A nanobody against a Neokomagataea response regulator

The surface that this nanobody covers on a response regulator from Neokomagataea is mostly helical. It is a patch of nonpolar side chains, with glutamates along one margin and a short loop along another. Every structure and every effect on binding described here is predicted by computation, not measured.

Target sequence: MTHSRTALVVEDDFIIRLCLTEFLEGEGFSVAEASGLEEVEAILDGGTTFDVLITDYYLTNSTGPEVVSAARKKQPSLPVIYISGNDVAPDGTSPLARHLTKPYALEDVLSAIDALTISSSR

Starting nanobody: QVQLQESGGGVVGPGGSLRLACAFSGRLDDIYMMAWFRQTPGEERDFVAAIFWRHGSTSYGDFVEGRFTITRDNAKNTVNLQMNFLKPEDTADYYCAAVEMDGGGIVYIYWGQGTQVTVSS

Backbone model:
């Protein structure tokens, strides 16, 4: 039995987080949810690993980069999708990161995941 | 332009039942999800229940513990919350929310005005 893909979704807006989670679960993902850095750290301390991290760039009490830094202590090559407004410049051509600009379609998240996991297939 | 109207709140004794309804005006085809939240003074809104339109899947907050059921009535454009075995802790303003998704996949969130539920001990 092949493993299902696992995602960590970090979004402080509960409704948006619920919708994205349901969408990804409908696509066969196993999803863990967090609203910010504190919850992410608790999940990571439990030993769970992920195939992708999806995070808002700005969160109520933390930032996406802080979340990514914490997760990559455990998984240095963890693929990441940042979600932001127009005020954040993309990091360019990183093979470990993609950037989606709000407003985005839920299907764009899936496309970004596929692009990251295809290019990192090892 | 999209409006939500909650109804069915009131006062009930512990162990009693109430049925909340949320009527939605607007295009039914664009609904992605409808949900109930609740709020007590000085606290953030708590998630109660959600129903996703396309598949009919549901989600519940942990405190619900099987006591509440969210359903939809497509003919009436309503979502209902059946609340059983009510406890004093369930006393709150209950808010309906709707999530629309347009043809481009963009999500829009709408809130109702709320309906008060009081479980007197």

Residues are numbered sequentially along each chain, not by an antibody scheme. At the start, the nanobody's framework residues F37, F47 and W111 together cover target F14, I15 and L18, while its three CDR loops gather around target C19, E22 and L106. Each variant is made from the best design so far and compared with it, and every change is in the nanobody.

The first variant is H55→R in CDR2, where the histidine only grazes target E22. The change is predicted to improve binding and is kept. The arginine forms a salt bridge with E22, hydrogen-bonds to its backbone and rests against target G26. A long, positively charged side chain probably suits this acidic margin.

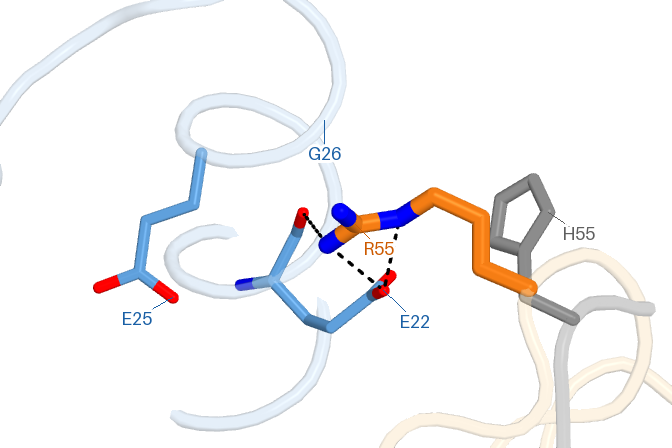
H55→R near target E22, E25 and G26, with the old side chain in gray, the new one in orange and target residues in blue. These views use one predicted model apiece and draw its polar contacts as dashes; the discussion ignores those that don't recur across predictions.

F52→E and S59→E are made together in CDR2. F52 lies across target L18, C19 and E22, while S59 brushes L18. The pair is predicted to be severely damaging and is dropped. E52 retains contact only with E22, a like charge, and E59 meets L18 but sits near target E33. Lost nonpolar cover and charge repulsion are likely causes, though the share of each change is unknown.

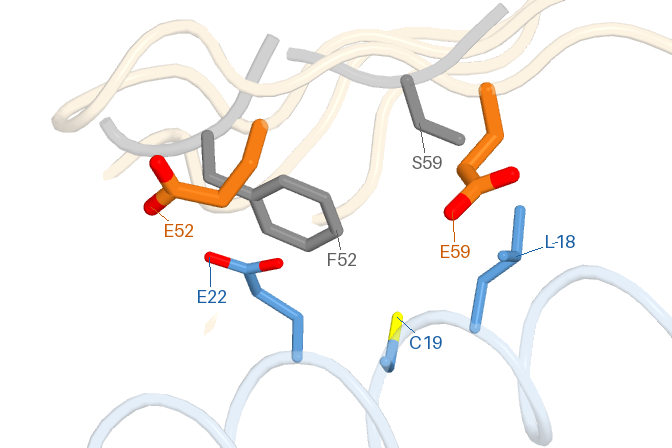
F52→E and S59→E, with target L18, C19 and E22.

G105→D replaces a CDR3 glycine in faint contact with target Y104 and A105. It is predicted to be tolerated, without gain, and is not kept. The aspartate only skims target K102, and neighboring CDR3 residues trade some nonpolar contacts for others, perhaps with little net effect.

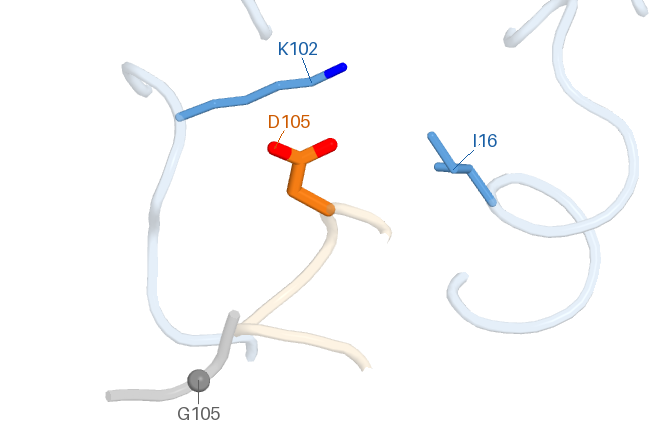
G105→D, with the old binder laid onto the new pose beside target I16 and K102.

I109→L alters a CDR3 residue that rests on target I15. Predicted binding is about the same, so isoleucine stays. Leucine makes the same contact, suggesting that the branching of the side chain matters little here.

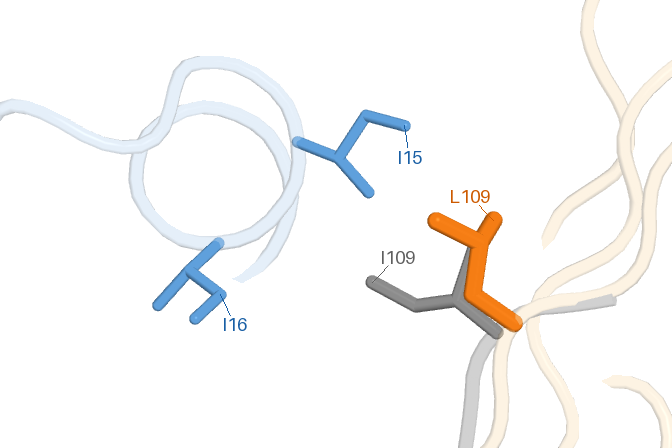
I109→L, with target I15 and I16.

In CDR1, M33→L replaces a methionine that lies against target L18. This is predicted to impair binding, and methionine is retained. Leucine scarcely reaches target L18 and C19, and nanobody V99 also loses contact with C19. The longer, more flexible methionine probably fills this space better.

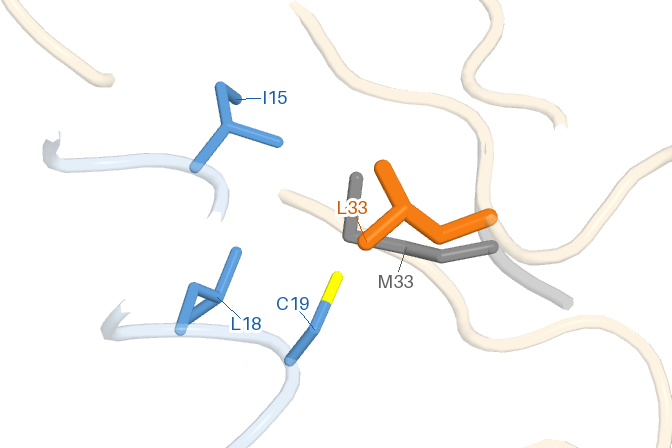
M33→L, with target I15, L18 and C19.

G104→M adds a side chain in CDR3, where the glycine has only glancing contact with target A105. The change is predicted to be neutral and is set aside. Methionine engages A105 no more closely, so its added bulk apparently goes unused.

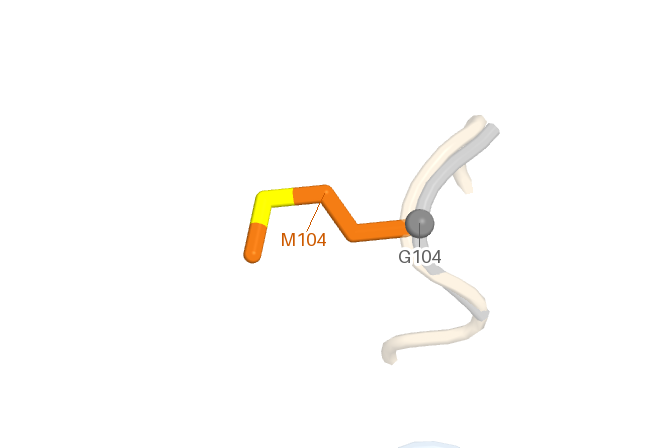
G104→M, with no target residue close enough to be drawn.

Y32→F removes the hydroxyl from a CDR1 ring that sits on target C19 and L106. It is predicted to be tolerated but brings no advantage, and tyrosine stays. Phenylalanine holds those contacts and adds target E22 and F23. Elsewhere in the nanobody, R55 gains a salt bridge to target E25 and F52 loses contact with C19. The ring seems to matter more than its hydroxyl.

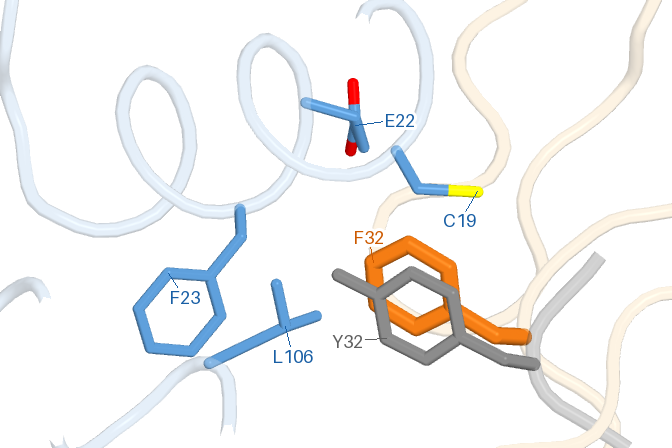
Y32→F, with target C19, E22, F23 and L106.

G103→D changes a CDR3 glycine that has no lasting contact with the target. It is predicted to be advantageous and is carried forward. The aspartate makes no lasting contact either, but nanobody Y32 now hydrogen-bonds to the backbone of target C19 and F23, and R55 lies against target E25. An effect on loop shape is possible, but the contacts do not directly explain the gain.

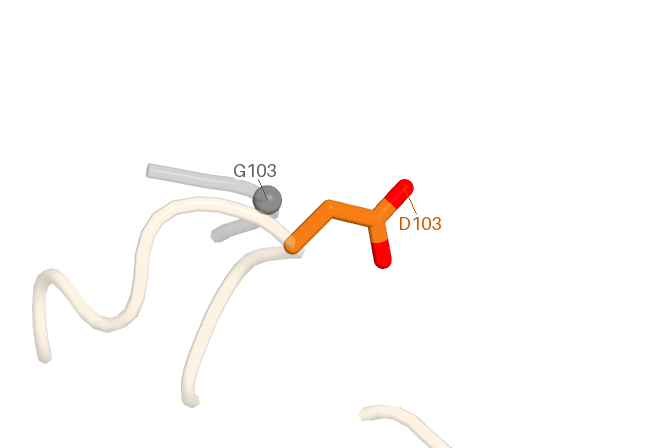
G103→D, with no target residue near enough to be shown.

Another variant combines R55→N with V107→D in CDR3. At this stage R55 forms salt bridges with target E22 and E25 and touches G26, while V107 rests on target L106. The combination is predicted to impair binding and is discarded. Asparagine offers a hydrogen bond to E22 in place of the salt bridges, and aspartate finds no steady partner. The lost charge pairing, the lost nonpolar contact or both could be responsible.

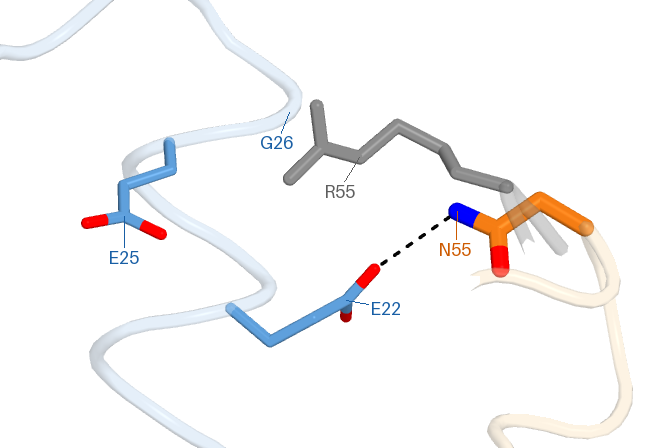
R55→N, with target E22, E25 and G26.

V99→F enlarges a CDR3 residue that contacts target C19. The change is predicted to be damaging, so valine stays. The ring settles on target I15 instead, the nanobody shifts on the target, and framework F37 parts from target F14. Phenylalanine is probably too large for the space that valine occupies.

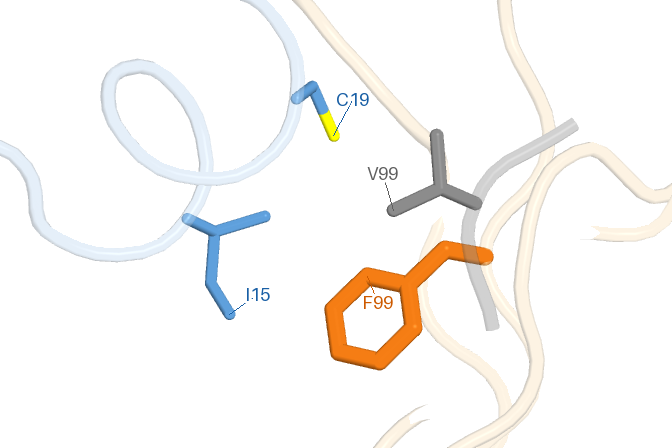
V99→F, with target I15 and C19.

Y32→K and R55→I are tried together. Y32 covers target C19 and L106 and hydrogen-bonds to the helix backbone, while R55 pairs with target E22 and E25. This variant is predicted to impair binding greatly and is dropped. The nanobody cannot be placed reliably on the target, so there are no new contacts to describe. A charge on the nonpolar patch and a hydrocarbon at the acidic margin are both plausible mismatches, but their effects cannot be separated.

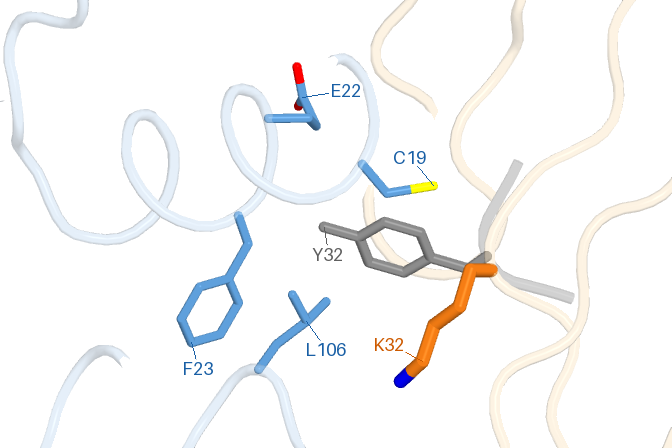
Y32→K, with target C19, E22, F23 and L106.

S57→T in CDR2 and V107→L each add a carbon atom. S57 hydrogen-bonds to target E22, and V107 touches target L106. Together they are predicted to improve binding, and both are kept. Threonine preserves the hydrogen bond and also presses against E22, while leucine spans target C19 and L106. Nanobody M33 regains contact with C19, although Y32 gives up its hydrogen bonds to the target backbone. Fuller packing is the likely benefit, but neither change can be credited alone.

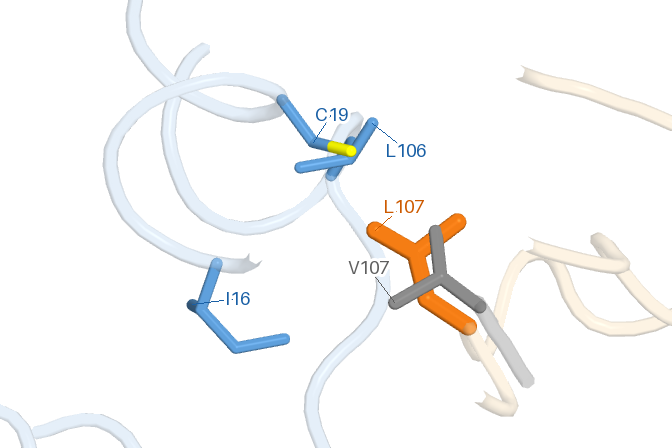
V107→L, with target I16, C19 and L106.

V99→F is next paired with M101→L, both in CDR3, where valine contacts target C19 and methionine contacts target L106. The pair is predicted to be damaging and is not adopted. F99 again turns to target I15, and L101 hardly reaches L106. Nanobody F37 loses target F14, and I109 loses target I15 and I16. Crowding by the ring is a likely cause, and the shorter leucine may contribute.

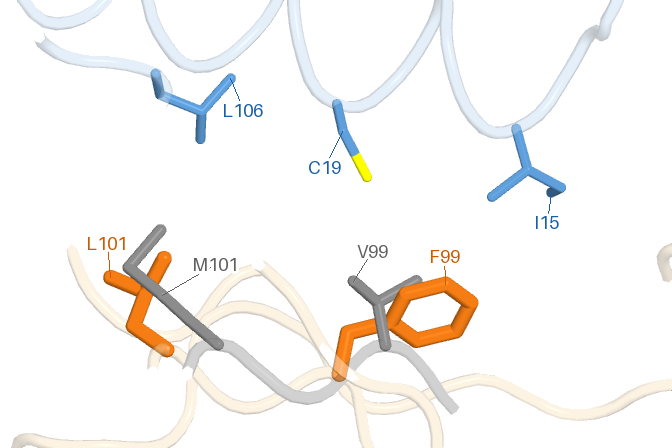
V99→F and M101→L, with target I15, C19 and L106.

R55→K exchanges one positive side chain for another, where arginine pairs with target E22 and rests on G26. The change is predicted to impair binding, and arginine remains. Lysine keeps the salt bridge but not the G26 contact, and nanobody T57 loses its hydrogen bond to E22. Charge alone therefore seems insufficient, and arginine's broad, flat guanidinium group may fit this margin better.

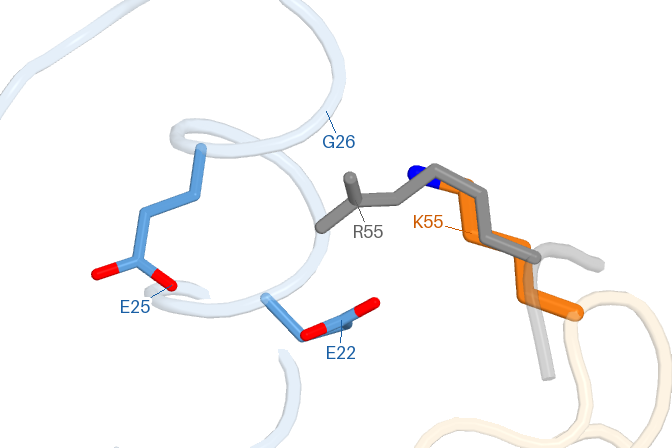
R55→K, with target E22, E25 and G26.

V99→F is also made alone in the design that carries T57 and L107, where valine still sits on target C19. It is predicted to impair binding here too and is discarded. The ring moves to target I15, nanobody F37 loses F14, and M101 loses L106. The F37 contact with target F14 disappears in every variant containing F99, which supports the idea that the ring disturbs neighboring packing.

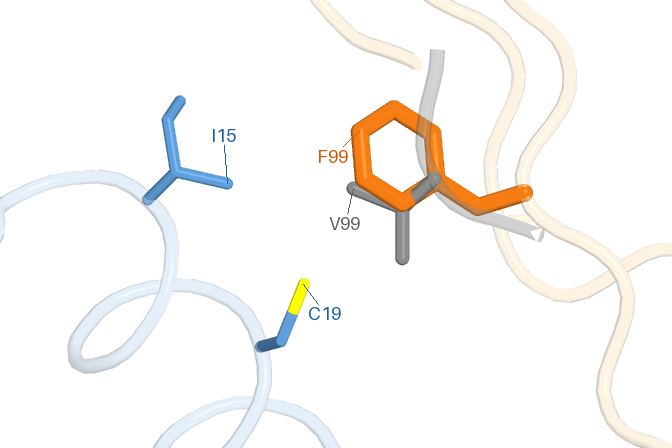
V99→F, with target I15 and C19.

I106→V shortens a CDR3 side chain that lies along target P103, Y104 and A105. The change is predicted to be tolerated, with no gain, and isoleucine stays. Valine touches the same loop only lightly, which suggests that close packing there contributes little.

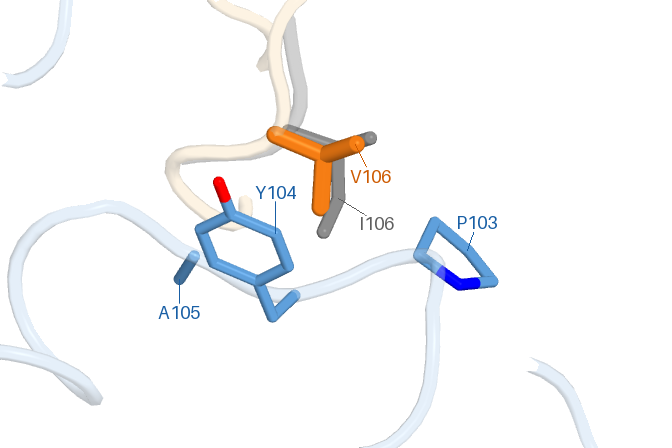
I106→V, with target P103, Y104 and A105.

The best design overall carries H55→R, S57→T, G103→D and V107→L. It is predicted to bind far better than the starting nanobody, and its interface is modelled with confidence.

Final nanobody: QVQLQESGGGVVGPGGSLRLACAFSGRLDDIYMMAWFRQTPGEERDFVAAIFWRRGTTSYGDFVEGRFTITRDNAKNTVNLQMNFLKPEDTADYYCAAVEMDDGGILYIYWGQGTQVTVSS

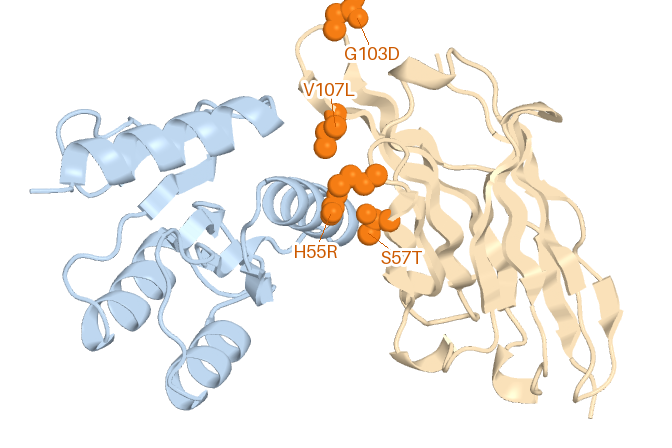
The final complex, with the target in pale blue, the nanobody in pale orange and side chains that differ from the start as orange spheres.

The predictions favor a binder that covers the target's nonpolar patch with side chains of well-matched size. Nanobody F37, F47, I109 and W111 lie over target F14, I15, I16 and L18, although the framework residues are never varied. Around target C19 and L106, the favored arrangement has aromatic rings at binder positions 32 and 52, methionines at 33 and 101, a small valine at 99 and leucine at 107. At target E22, it has arginine at 55 and a small hydrogen-bonding residue, threonine, at 57. The evidence for positions 52, 57, 101 and 107 comes only from paired changes. Aspartate at binder position 103 is favored for unclear reasons, while 104, 105, 106 and 109 tolerate the changes tried. The predictions argue against a bulky ring at 99, leucine at 33 and even lysine in place of arginine at 55. Less directly, they disfavor charged side chains on the nonpolar patch and acidic ones beside the target's glutamates.